# Nanobody mutations against a replication protein A C-terminal domain-containing protein

The target was a replication protein A C-terminal domain-containing protein from Desulfobacterales.

Target sequence: MARKATQISMDAAFKQILKDQGFLTKKDLDKLNAKIDRLEKAVKKAATAKAAATAQKRAVKGTGLRRTSATSTVLEAVQRSKKGVTFAALQKKTGFEEKKLRNIIFRLHKLGQLERVGRGVYVAVK

Starting nanobody, numbered sequentially: DVQLQASGGGSVQAGGSLRLSCVASQNIDGDWWAGWYRQVPGSQRERVALIEGDNTAYAGSVEGRFTISRDNAKNSIYLQMNNLKPEDSAVYYCRADWDGVYWGQGTQVTVSS

Predicted starting complex, target first:
Amino acid sequence: MARKATQISMDAAFKQILKDQGFLTKKDLDKLNAKIDRLEKAVKKAATAKAAATAQKRAVKGTGLRRTSATSTVLEAVQRSKKGVTFAALQKKTGFEEKKLRNIIFRLHKLGQLERVGRGVYVAVK
Amino acid sequence: DVQLQASGGGSVQAGGSLRLSCVASQNIDGDWWAGWYRQVPGSQRERVALIEGDNTAYAGSVEGRFTISRDNAKNSIYLQMNNLKPEDSAVYYCRADWDGVYWGQGTQVTVSS
């Protein structure tokens, strides 16, 4: 029996996919990822076309370079460490400029995904 | 050991304003994270505002009405609360994250309808 068909339909569908995994999980996930990727590209294309056209020097064609958000990249780097990661280590691992990296760290903290455990030392929550 | 002293609470009528202050007992450089939280009896503390460097964030229920700021020379964090509503009534706590997590003692805000 569906609860509140209008408000929780996306929640209910997501939970059903997680429970039934194997039928539509991969297909639905691919569709969602594609939509997210298109939206991110559109937003980033507009923003980065202005600035990144001049910063072509950072266009690194890496085999592992994905279209995932910079936020995910930083979160994964922090998640790999039990003791926490310093700001300098994150900067070295990601190559992000100081201002960009500080904004990403703030976003992760705002979302409850990252905490500070020492001066300039961050750990993942959960 | 860092101590945080919160002040500026009080009683106001709906639509009024208050400014909370939180003073740290020692110099903390500009890298420290700060925020304001609030708690109604029987509920968990909820985050109201964050400040880290130039970045600020707010709970949706207070965005546009509250402003967090910091004065590093005074080791102080402020919360300007405008257009207060009865549902803003709570004990407000400041928090600082530096080499550990530190909490202020809280200051009561009461908004009458």

All structures and binding effects were computed, and none was tested experimentally.

## Glutamate, methionine, leucine and isoleucine at 29, 50, 55 and 97

The first candidate, with glutamate in place of binder Asp29, methionine in place of Leu50, leucine in place of Asn55 and isoleucine in place of Asp97, ranked far below its parent, the starting nanobody. Asp29 had formed a salt bridge with target Arg119, and Asn55 a hydrogen bond with target Asn103. No reliable pose emerged, and no mutation could be singled out.

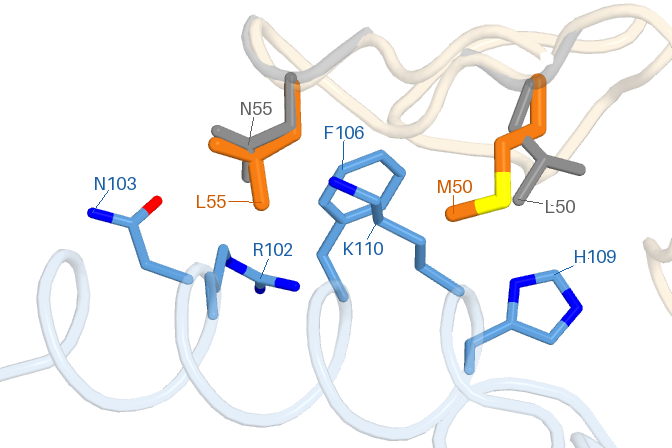
Leucine in place of Asn55 and methionine in place of Leu50, with old side chains gray, new ones orange and target residues, including Asn103 and Phe106, blue. Only one of the repeated predictions is pictured each time, with dashes for its possible hydrogen bonds; some don't hold up in repeat predictions, and the text doesn't count them.

## Phenylalanine in place of Asp31

Predicted affinity fell sharply with phenylalanine in place of Asp31, in CDR1. The aspartate had paired with target Arg102, while its backbone bonded to target Arg116. The new pose was uncertain, but removing a negative charge between arginines was plausibly costly.

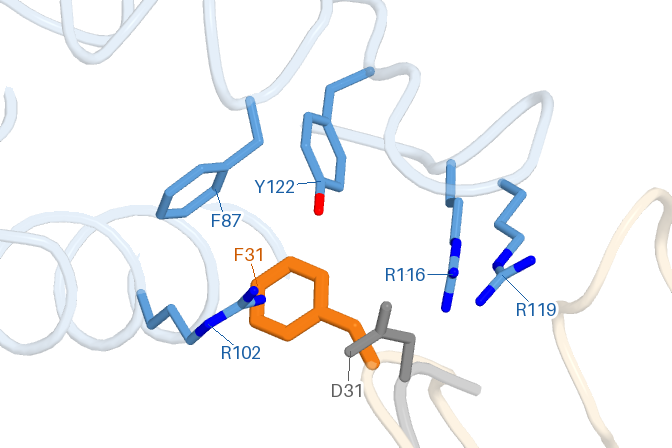
Phenylalanine in place of Asp31, near target Arg102 and Arg116.

## Proline, phenylalanine, glutamine and isoleucine at 31, 50, 56 and 57

The calculation strongly disfavored proline in place of binder Asp31, combined with phenylalanine in place of Leu50, glutamine in place of Thr56 and isoleucine in place of Ala57. This again removed the acid, and enlarged side chains facing target Phe106. Without a dependable pose, the causes stayed unresolved.

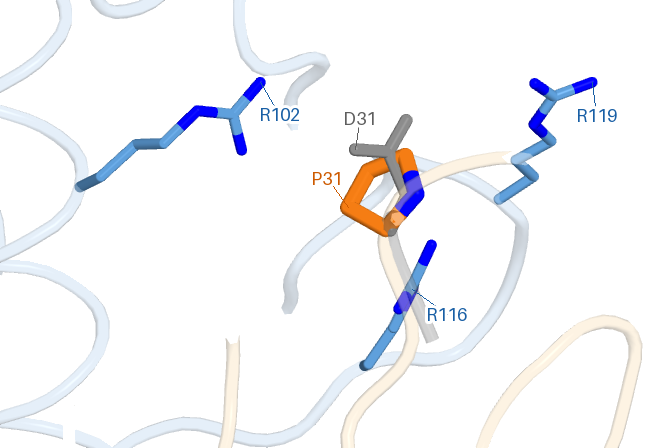
Proline in place of Asp31, near target Arg102, Arg116 and Arg119.

## Phenylalanine in place of Leu50

On its own, phenylalanine in place of Leu50 ranked lower than the parent. This CDR2 leucine had rested against target Phe106 and His109. A rigid ring may have fitted there less easily, although its placement was uncertain.

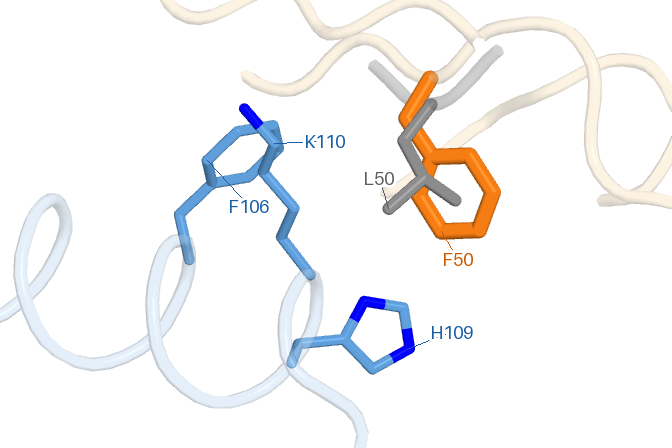
Phenylalanine in place of Leu50, near target Phe106, His109 and Lys110.

## Serine in place of Asp99

Serine in place of Asp99, in CDR3, was expected to hurt binding greatly. The aspartate had only grazed target Val117, Gly118 and Arg119, and no trustworthy pose followed, so contacts did not explain the loss.

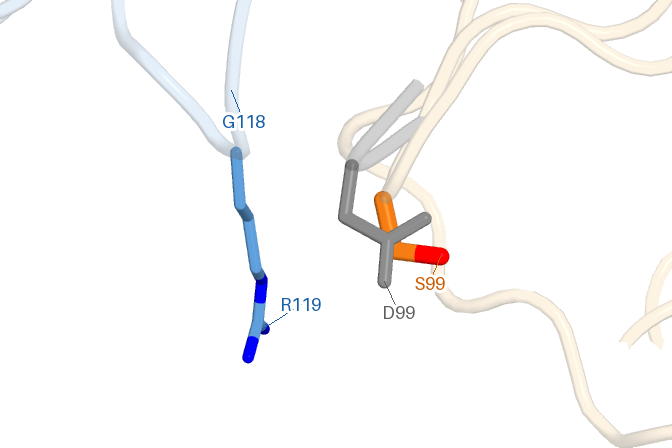
Serine in place of Asp99, near target Gly118 and Arg119.

## Phenylalanine in place of Thr56

Predicted affinity held about level with phenylalanine in place of Thr56, in CDR2. Both side chains merely brushed target Phe106, so the ring apparently added little. The parent was kept.

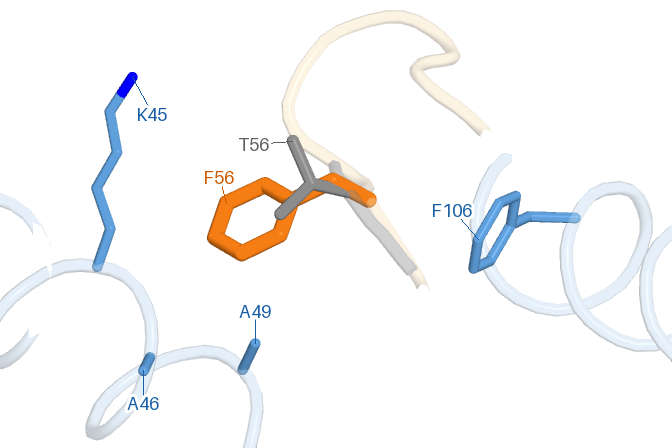
Phenylalanine in place of Thr56, with target Lys45, Ala46, Ala49 and Phe106.

## Tyrosine in place of Thr56

Tyrosine in place of binder Thr56 ranked about even with the parent and was not retained. It too hardly reached target Phe106, suggesting a tolerant position at the interface's edge.

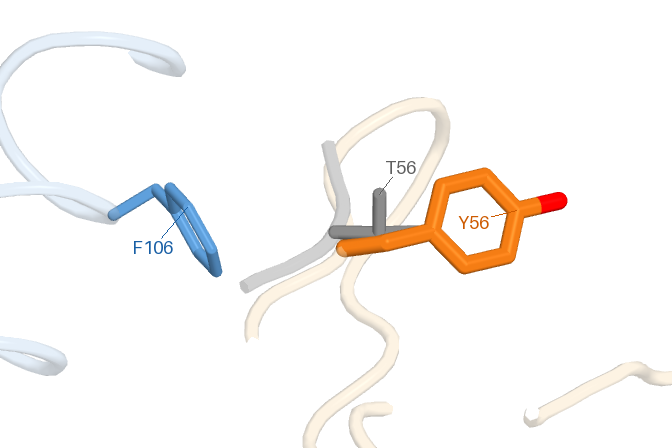
Tyrosine in place of Thr56, near target Phe106.

## Aspartate in place of Asn55

Aspartate in place of Asn55, in CDR2, was predicted to destabilize the complex severely. The amide had hydrogen-bonded to target Asn103 and lain against target Phe106. No clear pose resulted, perhaps because a carboxylate cannot donate hydrogen bonds and is costly to shield from water.

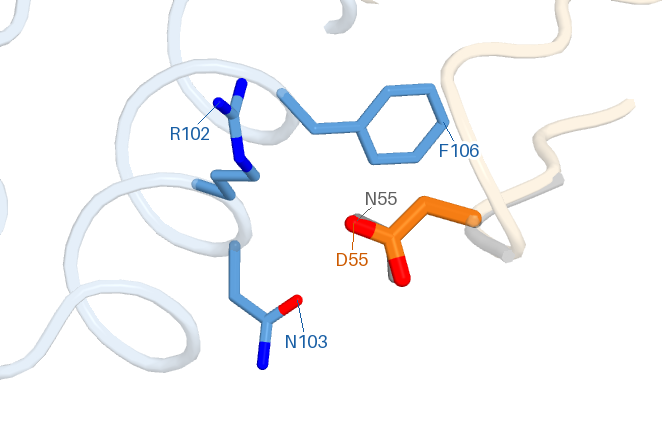
Aspartate in place of Asn55, near target Asn103 and Phe106.

## Tyrosine in place of Leu50

With tyrosine in place of binder Leu50, the candidate ranked far lower. Its pose was unreliable, but alongside the phenylalanine result, this suggested that the space against target Phe106 and His109 suited leucine better than an aromatic ring.

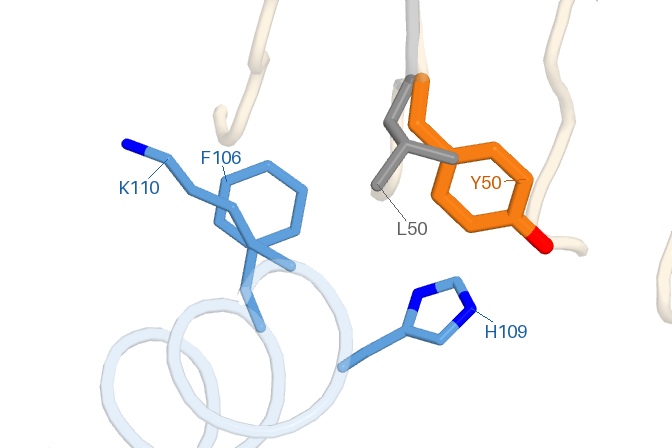
Tyrosine in place of Leu50, near target Phe106, His109 and Lys110.

## Phenylalanine in place of Trp33

Phenylalanine in place of Trp33, in CDR1, was strongly disfavored by the calculation. The indole had covered target Ile105, His109, Leu114, Arg116 and Tyr122. In this parent the smaller ring may have left that patch underfilled, though no dependable pose confirmed it.

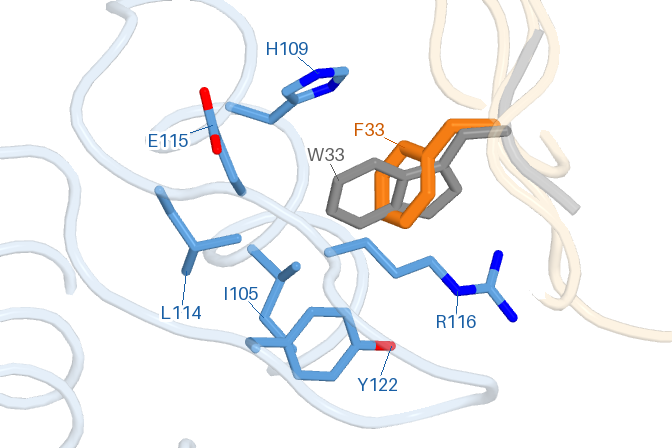
Phenylalanine in place of Trp33, near target Ile105, His109, Leu114 and Tyr122.

## Serine in place of Ala57

Predicted affinity fell steeply with serine in place of Ala57, in CDR2. The methyl group had nestled against target Phe106 and Lys110. The new arrangement was uncertain, but a hydroxyl there might have lost water without finding a partner.

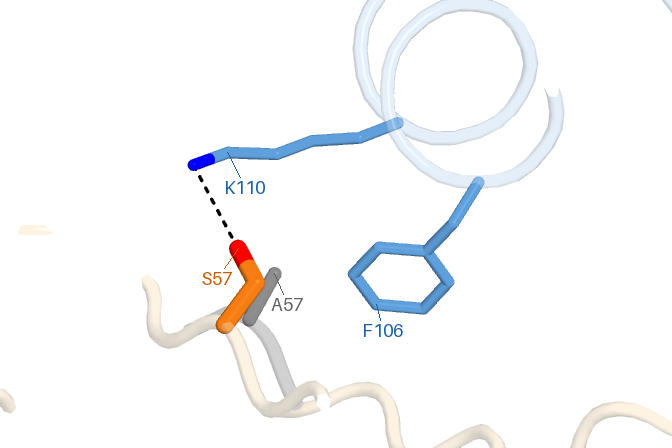
Serine in place of Ala57, near target Phe106 and Lys110.

## Tyrosine, glutamate, valine and glutamine at 31, 32, 57 and 98

A candidate with tyrosine in place of binder Asp31, glutamate in place of Trp32, valine in place of Ala57 and glutamine in place of Trp98 ranked far lower. It lacked the acid that had paired with target Arg102, and altered the residue whose backbone had bonded to that of target Arg119. No convincing pose clarified which mattered.

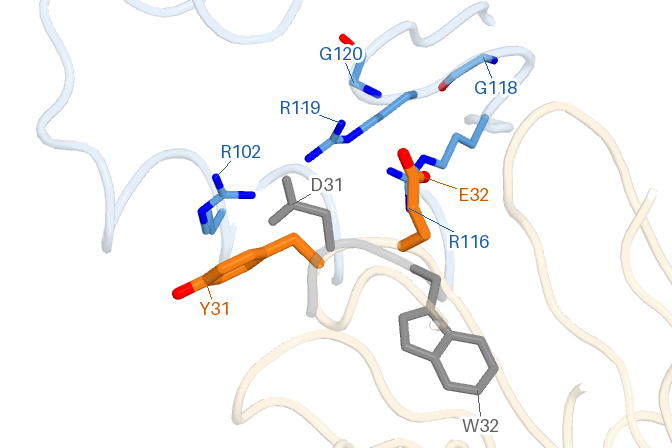
Tyrosine in place of Asp31 and glutamate in place of Trp32, near target Arg102, Arg116 and Arg119.

## Tyrosine in place of Glu52

Predicted affinity rose sharply with tyrosine in place of Glu52, in CDR2, and this candidate became the parent. The glutamate had simply leaned on target Phe106. Tyrosine packed against target Arg102, Ile105 and Phe106 and hydrogen-bonded to Arg102 and Tyr122, so a ring with a polar tip appeared to suit this mixed surface.

The pose also shifted. Binder Asp31 gained packing against target Phe87 and Tyr122 and a hydrogen bond to the latter. Binder Trp33 left target Ile105 and Leu114, and framework Arg47 lost its bond to the backbone of target Lys110.

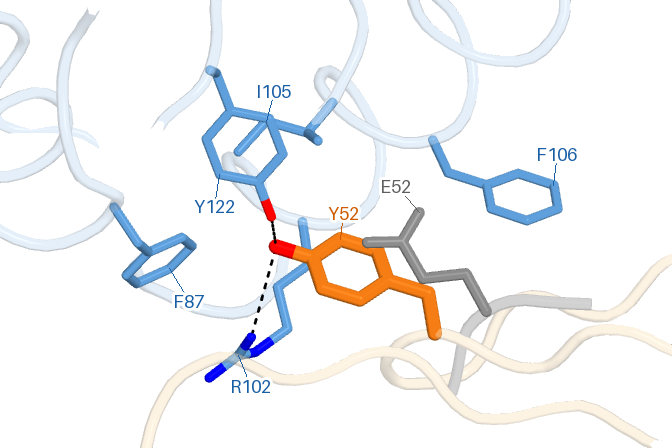
Tyrosine in place of Glu52, near target Arg102, Ile105, Phe106 and Tyr122.

## Phenylalanine, aspartate, tyrosine and proline at 52, 55, 56 and 99

Together, phenylalanine in place of binder Tyr52, aspartate in place of Asn55, tyrosine in place of Thr56 and proline in place of Asp99 were expected to hurt badly. The pose was unresolved. Losing the hydroxyl near target Arg102 and Tyr122 may have contributed, but aspartate at 55 had already been strongly disfavored alone.

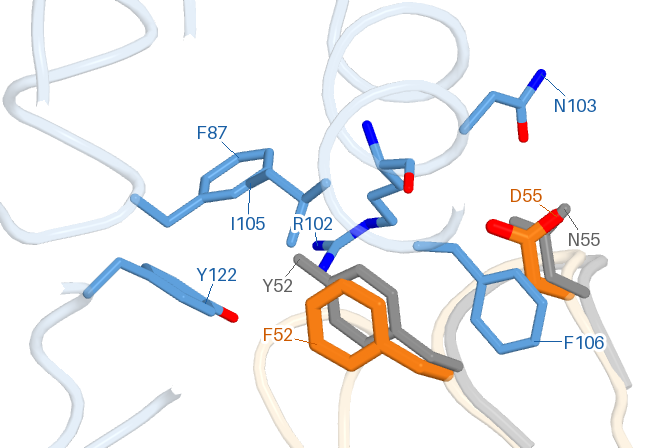
Phenylalanine in place of Tyr52 and aspartate in place of Asn55, near target Arg102, Asn103 and Tyr122.

## Isoleucines at 31 and 50, proline at 53 and glycine at 97

Isoleucine in place of both binder Asp31 and Leu50, proline in place of Gly53 and glycine in place of Asp97 were predicted to destabilize the complex greatly. Both aspartates had formed salt bridges with target Arg116 in this parent. Their removal was a plausible cause, though no credible pose emerged.

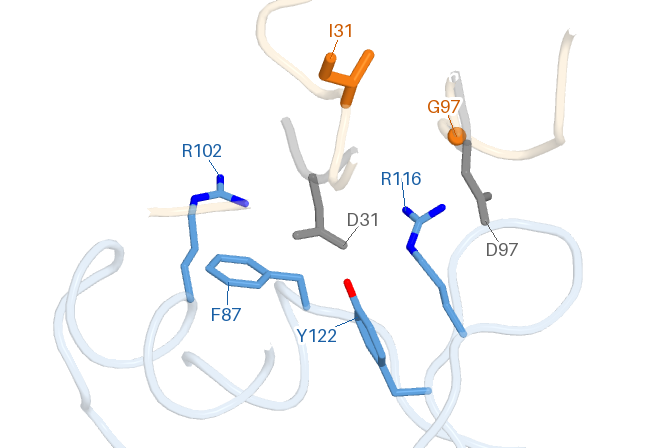
Isoleucine in place of Asp31 and glycine in place of Asp97, near target Arg102 and Arg116.

## Glutamate in place of Asp97

Glutamate in place of Asp97, in CDR3, ranked far lower. The aspartate had held target Arg116 through a salt bridge, packing and a backbone hydrogen bond. In the shifted pose, glutamate scarcely met that arginine, although binder Asn55 gained packing against target Asn103. With charge unchanged, side-chain length seemed to matter.

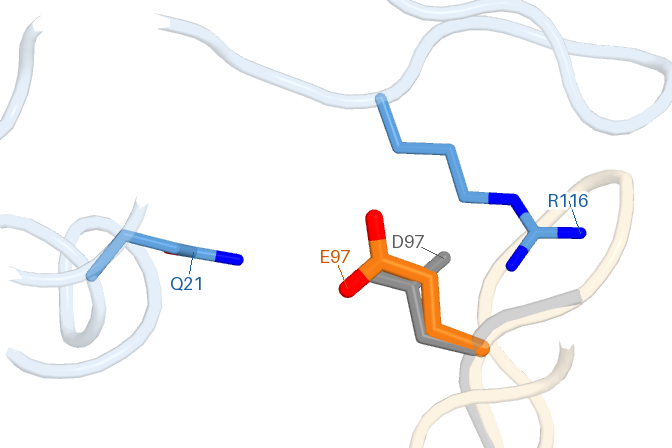
Glutamate in place of Asp97, with target Gln21 and Arg116.

## Phenylalanines at 33 and 53, isoleucine at 56 and valine at 98

Phenylalanine in place of both binder Trp33 and Gly53, isoleucine in place of Thr56 and valine in place of Trp98 were jointly favored by the calculation, and all were carried forward. Phe33 lacked the indole's hydrogen bond to target Tyr122, but kept its packing partners and reached target Ile105 and Leu114. Phe53 lay against target Arg102, which glycine had only skimmed. Ile56 stayed peripheral, and Val98 preserved the backbone bond to target Arg116.

As the pose moved, binder Asp29 paired with target Arg119, and binder Arg47 regained its bond to target Lys110. Binder Asp31 bonded to the backbone of target Gly120 but lost its Phe87 packing, Arg102 salt bridge and Tyr122 hydrogen bond. No mutation could be credited individually. Phe33 had been strongly disfavored alone in the starting nanobody, so its fit probably depended on its neighbors.

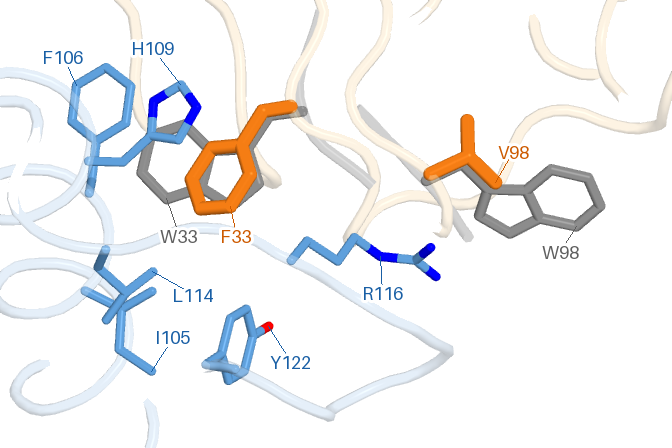
Phenylalanine in place of Trp33 and valine in place of Trp98, near target Ile105, Leu114, Arg116 and Tyr122.

## Glutamate, phenylalanine, tyrosine and valine at 29, 31, 33 and 50

With glutamate in place of binder Asp29, phenylalanine in place of Asp31, tyrosine in place of Phe33 and valine in place of Leu50, predicted affinity fell sharply. These mutations altered the partners of target Arg119 and Arg116 and the packing around target Phe106. The pose was indeterminate, but phenylalanine at 31 was a suspect, given its earlier result.

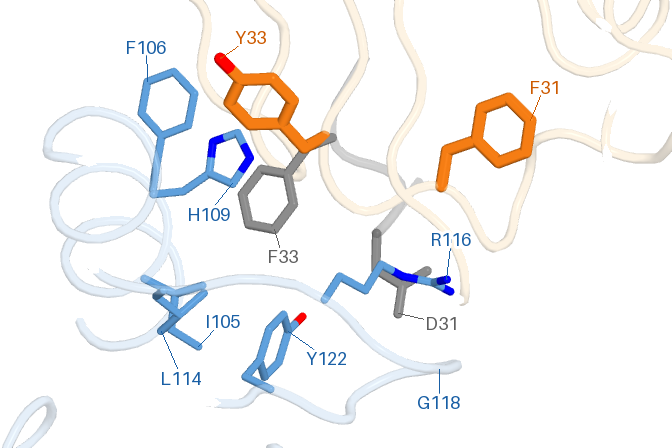
Tyrosine in place of Phe33 and phenylalanine in place of Asp31, near target His109, Arg116 and Tyr122.

## The final design and what the predictions favored

The best design carried Phe33, Tyr52, Phe53, Ile56 and Val98. It ranked far above the start, with a confidently modeled interface.

Final sequence: DVQLQASGGGSVQAGGSLRLSCVASQNIDGDWFAGWYRQVPGSQRERVALIYFDNIAYAGSVEGRFTISRDNAKNSIYLQMNNLKPEDSAVYYCRADVDGVYWGQGTQVTVSS

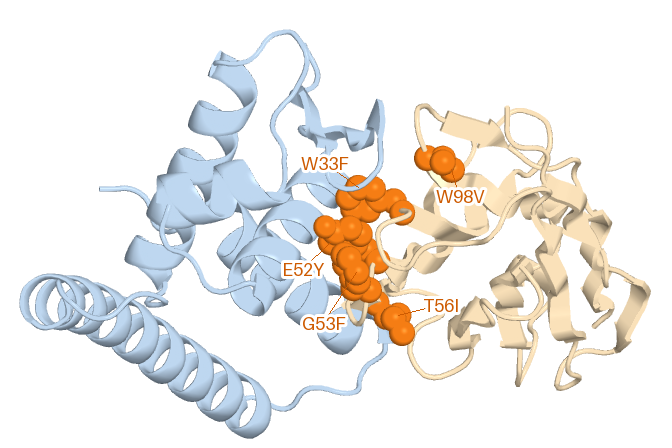
The final complex, with the target pale blue, the binder pale orange and side chains differing from the start as orange spheres.

The predictions favored an aromatic core over target Ile105, Phe106 and Tyr122. Binder Tyr52 gave the only gain traceable to a single mutation, while the preferred ring at 33 seemed to depend on context. Around target Phe106, they favored leucine at binder position 50, a neutral amide at 55 and alanine at 57, whereas 56 tolerated larger residues.

Acids complemented the basic rim: in the final model, binder Asp29, Asp31 and Asp54 paired with target Arg119, Arg116 and Lys99, respectively, and binder Asp97 hydrogen-bonded to target His109. On the binder, the calculations argued against removing the acids at 31 or 99, lengthening Asp97, or introducing a ring at 50, a carboxylate at 55 or a hydroxyl at 57.